Designing a minibinder against mouse furin

Our target is the P/Homo B domain of mouse furin.

Here is the target sequence: VAPQRKCIVEILVEPKDIGKRLEVRKAVTACLGEPNHITRLEHVQARLTLSYNRRGDLAIHLISPMGTRSTLLAARPHDYSADGFNDWAFMTTHSWDEDPAGEWVLEIENTSEANNYGTLTKFTLVLYGTAPE

And here is the starting binder: SELRRILAALRRFAAEGRLNGGNPEALAAGDRFFQLFRDERAGFSREDRRAANRILDLMIKYLSPEIVQYWRRKYAQ

This is the structural model for those sequences.
Amino acid sequence: VAPQRKCIVEILVEPKDIGKRLEVRKAVTACLGEPNHITRLEHVQARLTLSYNRRGDLAIHLISPMGTRSTLLAARPHDYSADGFNDWAFMTTHSWDEDPAGEWVLEIENTSEANNYGTLTKFTLVLYGTAPE
Amino acid sequence: SELRRILAALRRFAAEGRLNGGNPEALAAGDRFFQLFRDERAGFSREDRRAANRILDLMIKYLSPEIVQYWRRKYAQ
Repeated sequence: VAPQRKCIVEILVEPKDIGKRLEVRKAVTACLGEPNHITRLEHVQARLTLSYNRRGDLAIHLISPMGTRSTLLAARPHDYSADGFNDWAFMTTHSWDEDPAGEWVLEIENTSEANNYGTLTKFTLVLYGTAPE
Repeated sequence: SELRRILAALRRFAAEGRLNGGNPEALAAGDRFFQLFRDERAGFSREDRRAANRILDLMIKYLSPEIVQYWRRKYAQ
């Protein structure tokens, strides 16, 4: 069994307003040419820092290069918190065995009719996996 | 498998309206899931992976992000 590797990719170069919906796309190499290069995923974290005036209205999804769409956060209508998330590690296992190289898409959506506001300030993609061969 | 027993318990709690932070059995099941994920995920079968996906989806749907983050940090290794 090949040892597990961890590849960390910082996605944002600047903060992004969320508004009603934010989509962030980034092609990654999954640490190609480095000892921690990953070609076969185990699981993935999207570590996010964001402000939002009512975070229970947010839904967050992650789409892998292979097109697998994972729910990272479901809307929670009873969560009225304005605290946002600070370096919060959202996790998905839906892309197990996939090659992580390519375009990742993060979707952040206001699921309510309220006129909410906030800013995504950090998005770190953490890939856990192997490179068998 | 233990993951399948955890999944069955969480499904039952969800159906009963008891998959929440006030149910100690649900909290114990979530804690055990993250412990197993830390310790055994390299050896998960295809069936285990399917169960893990479903367990995580249930926790995302029904539990607060704070509880899930607490477990992730507690068992992050």

Every structure and every verdict on binding that follows comes from prediction; none has been measured.

1. We begin with p.Phe37Val, and predicted binding worsens sharply. In the starting design, Phe37 sits on the binder's second helix and rests against the target's His43, Met91, Thr93 and Trp96. Valine is also hydrophobic, but probably too short to span that patch. The mutant cannot be placed on furin with any confidence, so we have no new contacts to inspect. The starting design remains the current lead.

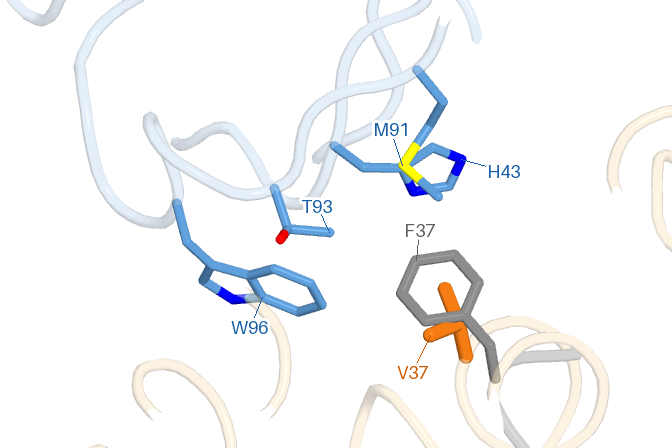
Here is p.Phe37Val beside the target's His43, Met91, Thr93 and Trp96, with the old side chain gray, the new one orange and target residues blue. Each close-up shows one of several predicted models, with close polar atoms joined by dashes; the text counts only contacts that most of the models share.

2. Next we modify the binder through p.Asp57Glu, and its predicted affinity falls steeply. Asp57, on the third helix, makes a hydrogen bond to the target's His94. Glutamate keeps the charge and adds just one methylene, yet no reliable bound arrangement emerges. Perhaps this polar contact needs the shorter reach of aspartate, which we keep.

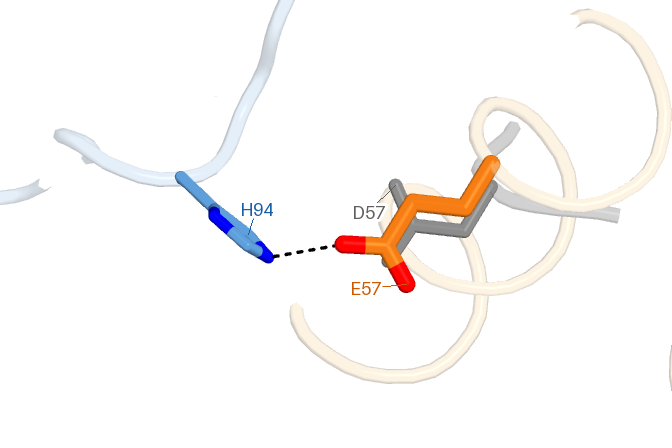
We see p.Asp57Glu with the target's His94.

3. Now we evaluate p.Arg49Lys, which helps predicted binding. Arg49, also on the third helix, lies against the target's Trp96 and forms a salt bridge with its Asp97. Lysine does both, although it sits near the like charge of the target's Arg40. Elsewhere, the binder's Asp57 settles against furin's His94. These small shifts do not clearly explain the gain. The mutant becomes the current lead.

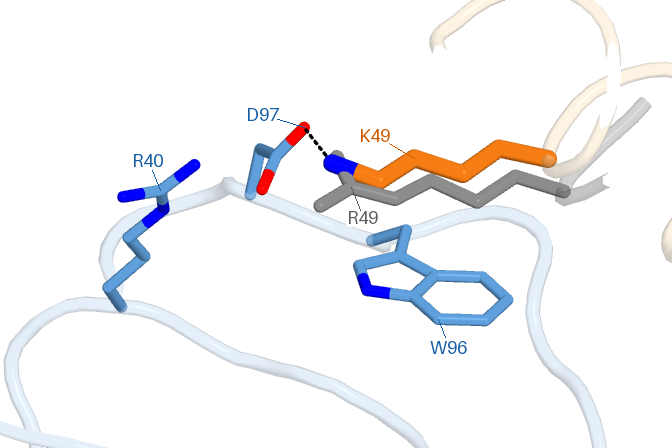
This is p.Arg49Lys near the target's Arg40, Trp96 and Asp97.

4. The p.Ala76Leu mutant is expected to gain affinity. Ala76, in the binder's C-terminal tail, makes no lasting contact, whereas leucine reaches the target's Met91. The binder's Arg72 also meets that methionine, while its Phe37 leaves it and its Ile60 loses the target's Leu72. A larger nonpolar side chain against methionine plausibly buries more hydrophobic surface. We carry Leu76 forward with Lys49.

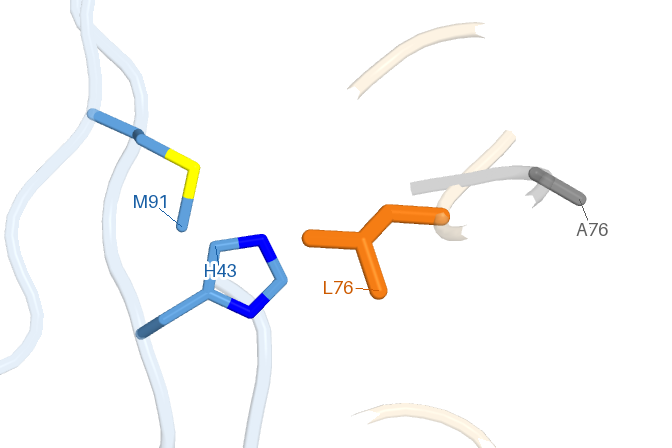
Here p.Ala76Leu appears with the target's His43 and Met91.

5. The binder with p.Arg41Gln + p.Leu56His is predicted to underperform the current lead. On the second helix, Gln41 keeps arginine's hydrogen bond to the target's Gln4 and its contact with Trp96, but gives up the salt bridge to furin's Glu42. On the third, Leu56 touches the target's Met91 and Thr92, while histidine retains only Met91. Either the lost charge pair or a polar ring on a greasy patch could be responsible. We keep neither mutation.

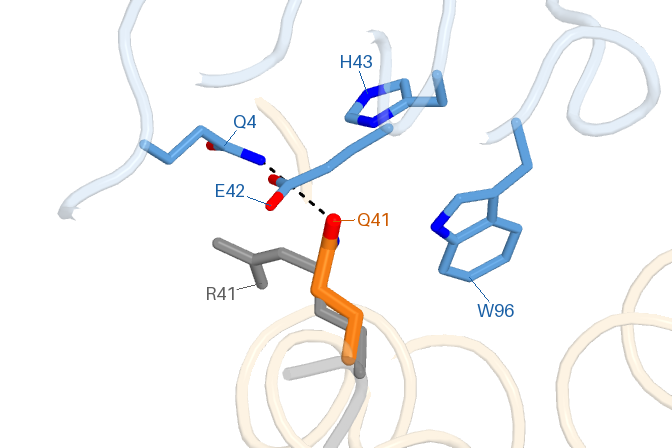
This view shows p.Arg41Gln with the target's Gln4, Glu42, His43 and Trp96.

6. The change is p.Gln69His, and the modelled hold on furin is neither tighter nor looser. Gln69, on the binder's fourth helix, leans on the target's Trp88, and histidine does likewise. Meanwhile, the binder's Leu56 slides from the target's Met91 and Thr92 to Thr93. One polar side chain seems able to stand in for another here, and the current lead is unchanged.

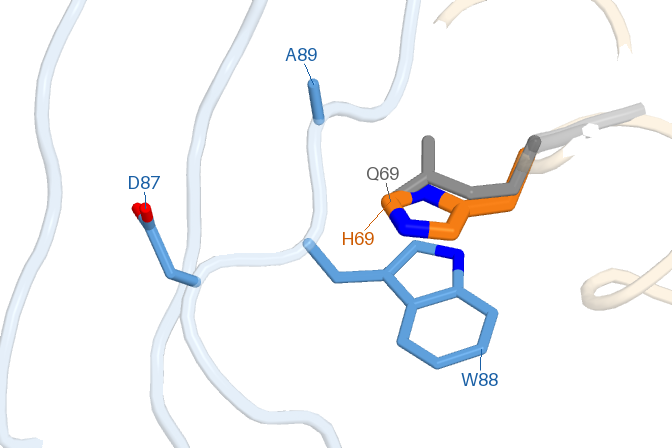
We see p.Gln69His beside the target's Asp87, Trp88 and Ala89.

7. It is p.Gln69Ile that we consider next, and predicted binding worsens greatly. Isoleucine still touches the target's Trp88 and adds its Ala89, although the binder's Pro65 loses the target's Leu73. The contacts alone hardly account for so large a drop. Since histidine is tolerated, we might infer that a nonpolar, beta-branched side chain fits poorly beside this strand of furin. Gln69 stays.

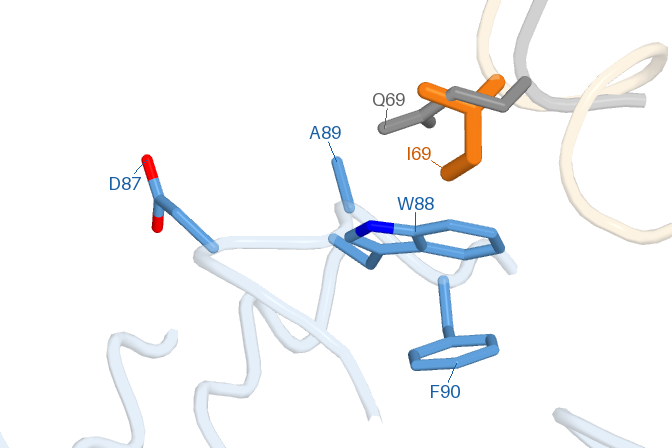
Here is p.Gln69Ile with the target's Asp87, Trp88, Ala89 and Phe90.

8. We alter the binder through p.Ile60His + p.Pro65His, and its computed affinity falls a long way. Ile60, on the third helix, lies against the target's Thr71 and Leu73; His60 instead makes a backbone hydrogen bond with furin's Arg76. Pro65, on the fourth helix, nestles among the target's Leu73, Arg76, Phe85 and Trp88; His65 hydrogen-bonds to that arginine but loses the leucine. The salt bridge from the binder's Glu66 to the target's Arg55 also disappears. Disrupted nonpolar packing is a likely cause, though we cannot divide the blame. Both mutations are dropped.

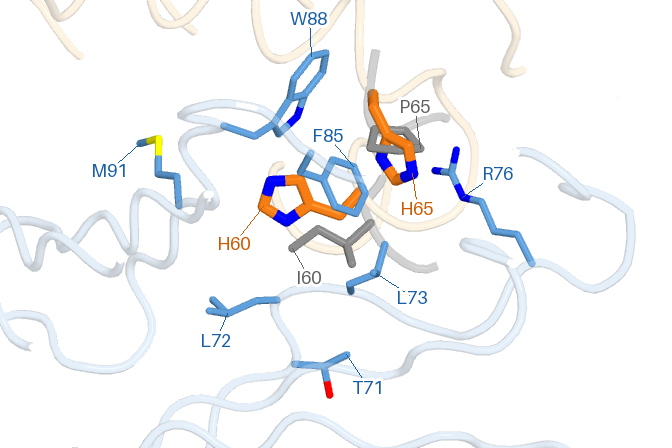
This is p.Ile60His + p.Pro65His among target residues including Thr71, Leu73, Arg76, Phe85 and Trp88.

9. We then evaluate p.Lys49Leu, which hurts predicted binding. Leucine preserves the contact with the target's Trp96 but cannot pair with its Asp97. The binder's Arg46 takes over that salt bridge, while its Phe44 comes away from the tryptophan. This suggests that position 49 is better served by a positive tip on its hydrocarbon stem, so lysine remains.

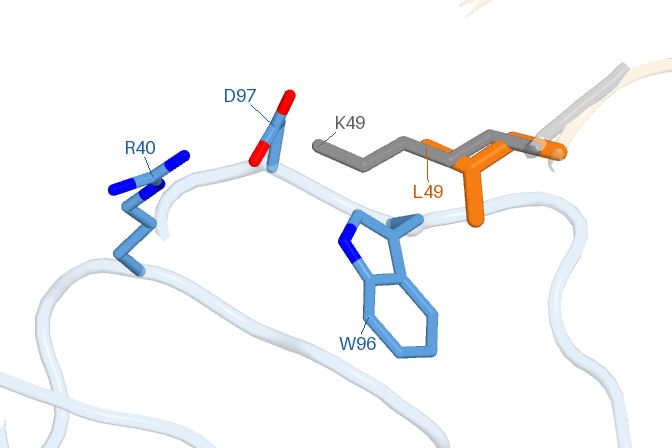
Here p.Lys49Leu sits near the target's Arg40, Trp96 and Asp97.

10. The p.Lys49Arg mutant is expected to lose affinity. Restoring the original arginine keeps both the packing against the target's Trp96 and the salt bridge to its Asp97. Farther off, the binder's Gln77 gains a hydrogen bond to furin's Tyr128, and the binder's Arg72 loses furin's Met91. The result agrees with the third mutant, though again the local contacts offer no reason. We stay with lysine.

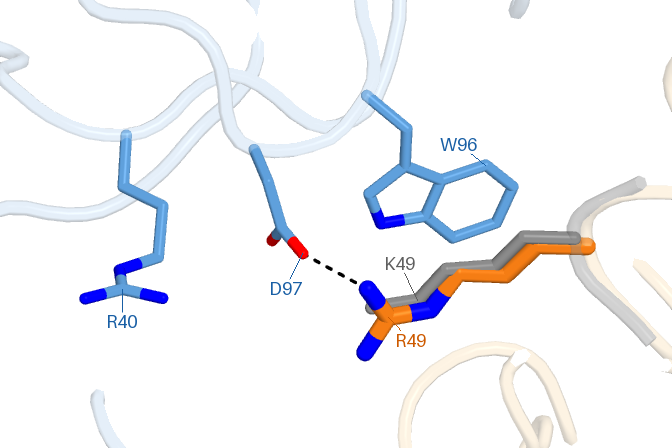
We see p.Lys49Arg with the target's Arg40, Trp96 and Asp97.

11. The binder with p.Arg72Ile + p.Gln77Asn is predicted to outbind the current lead. Arg72, on the binder's fourth helix, touches the target's Ala89 and Met91 but brings its positive charge near furin's Arg47. Isoleucine removes that pairing and covers the target's Gln45, Ala89, Phe90 and Met91. At the binder's tip, Gln77 only grazes the target's Tyr128, and Asn77 merely brushes that residue and furin's Lys6 and Arg47. The binder's Pro65 also gains a backbone hydrogen bond with the target's Trp88. Less repulsion and broader packing could explain the gain, but neither mutation is tested alone. Both enter the current lead.

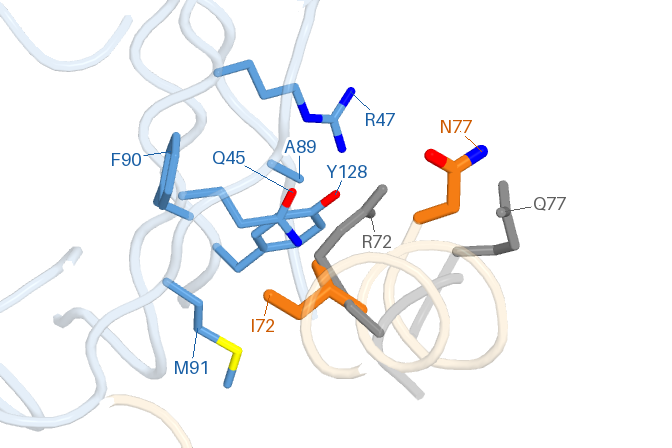
This is p.Arg72Ile + p.Gln77Asn with the target's Gln45, Arg47, Ala89, Phe90, Met91 and Tyr128.

12. The change is p.Lys74Glu, and the predicted grip is about the same. Position 74, on the binder's fourth helix, makes no persistent contact with furin as either lysine or glutamate, which is presumably why reversing its charge matters so little. Hydrogen bonds shift elsewhere without evident benefit, and we retain Lys74.

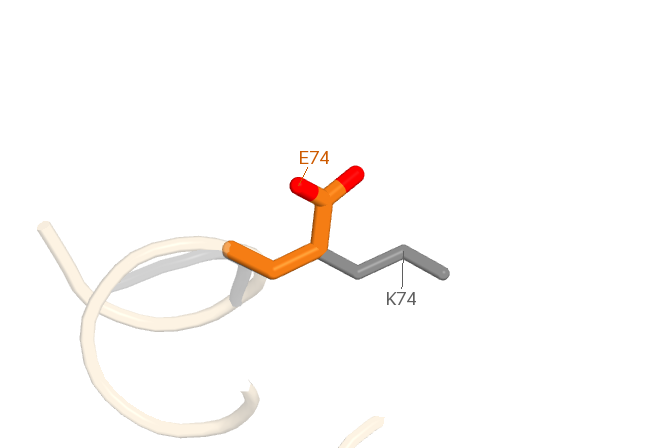
Here is p.Lys74Glu, with no target residue close enough to draw.

13. We turn to p.Ile60Lys + p.Glu66Asp, and modelled binding worsens. The binder's Ile60 lies across the target's Thr71, Leu72 and Leu73; lysine trades that packing for hydrogen bonds to the backbone of furin's Thr71 and Met91. On the fourth helix, Asp66 still touches the target's Trp88 but lacks glutamate's salt bridge to its Arg55, probably because it is shorter. Either loss could matter, and the new hydrogen bonds apparently do not compensate. Neither mutation goes forward.

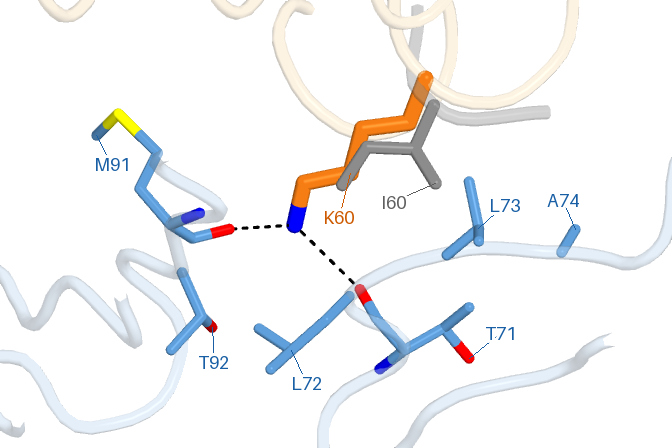
This view shows p.Ile60Lys with target residues including Thr71, Leu72, Leu73 and Met91.

14. We modify the binder through p.Gln69Asn, and its predicted affinity holds steady. In the current lead, Gln69 touches the target's Trp88 and Ala89 and hydrogen-bonds to that alanine's backbone. Asparagine keeps the tryptophan contact and the hydrogen bond. Together with the histidine and isoleucine mutants, this suggests that polarity matters more here than exact length. The current lead keeps glutamine.

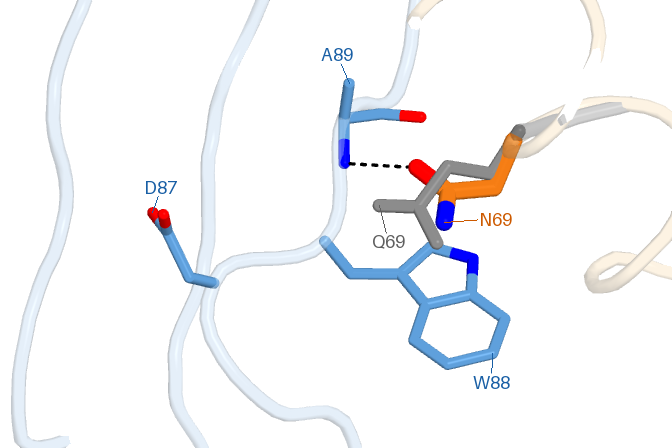
We see p.Gln69Asn beside the target's Asp87, Trp88 and Ala89.

15. Now we evaluate p.Phe37Ser, which neither helps nor hurts predicted binding. Serine gives up the ring's contacts with the target's His43, Met91, Thr93 and Trp96, while the binder's Ala42 reaches furin's Val1 and the binder's Asn53 bonds to the backbone of furin's His94. So small size alone cannot explain our earlier valine result. The mutations adopted since then may make the ring dispensable, or valine's branching may be the trouble; the contacts do not settle it. Phe37 stays.

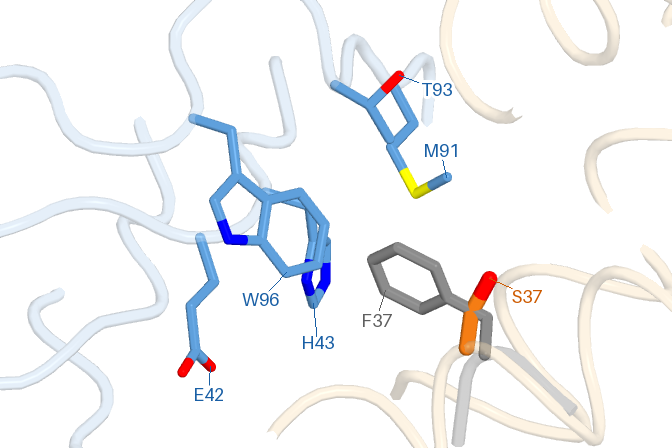
Here p.Phe37Ser appears with the target's Glu42, His43, Met91, Thr93 and Trp96.

16. The p.Lys49Arg mutant, made in this newer background, is expected to keep the affinity of the current lead. Arginine again lies on the target's Trp96 and pairs with its Asp97, without lysine's closeness to furin's Arg40. Lysine's earlier advantage therefore seems to depend on the rest of the binder. We leave Lys49 in place.

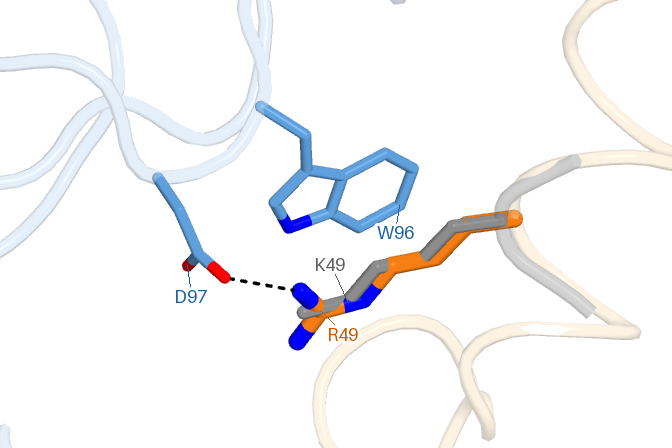
This is p.Lys49Arg with the target's Trp96 and Asp97.

Our best design overall carries p.Arg49Lys + p.Arg72Ile + p.Ala76Leu + p.Gln77Asn. It is predicted to bind far better than the starting design, and its interface is modelled with confidence.

Here is its sequence: SELRRILAALRRFAAEGRLNGGNPEALAAGDRFFQLFRDERAGFSREDKRAANRILDLMIKYLSPEIVQYWIRKYLN

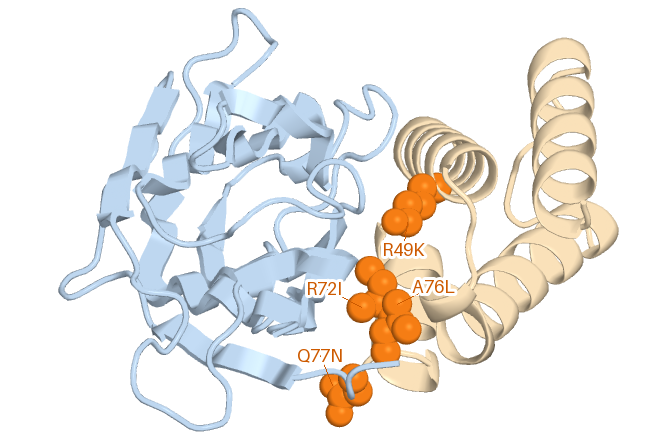
In the whole final complex, the target is pale blue and the binder pale orange, with side chains that differ from the start as orange spheres.

So what does this domain want from a binder? The predictions favor nonpolar side chains over its strands. The binder's Phe34, Phe37, Leu56, Ile72 and Leu76 surround the target's Met91, with the clearest evidence of benefit for Leu76, while Phe37 can give way to serine in the final background. The binder's Ile60 covers furin's Thr71 to Leu73, and the binder's Pro65 fits against furin's Leu73, Phe85 and Trp88.

Around that core, the predictions favor matched polar partners: Arg41 for the target's Glu42, a positive residue at 49 for its Asp97, Asp57 for its His94, and Glu66 for its Arg55. Lysine at 49 does at least as well as arginine. Binder position 69 accepts glutamine, asparagine or histidine, and position 74 tolerates either charge.

The predictions argue against valine at binder position 37, leucine at 49, glutamate at 57 and isoleucine at 69. More tentatively, since these mutations come in pairs, they argue against putting polar side chains at 56, 60 or 65, breaking the salt bridges from 41 or 66, and leaving a positive charge at 72 beside the target's Arg47.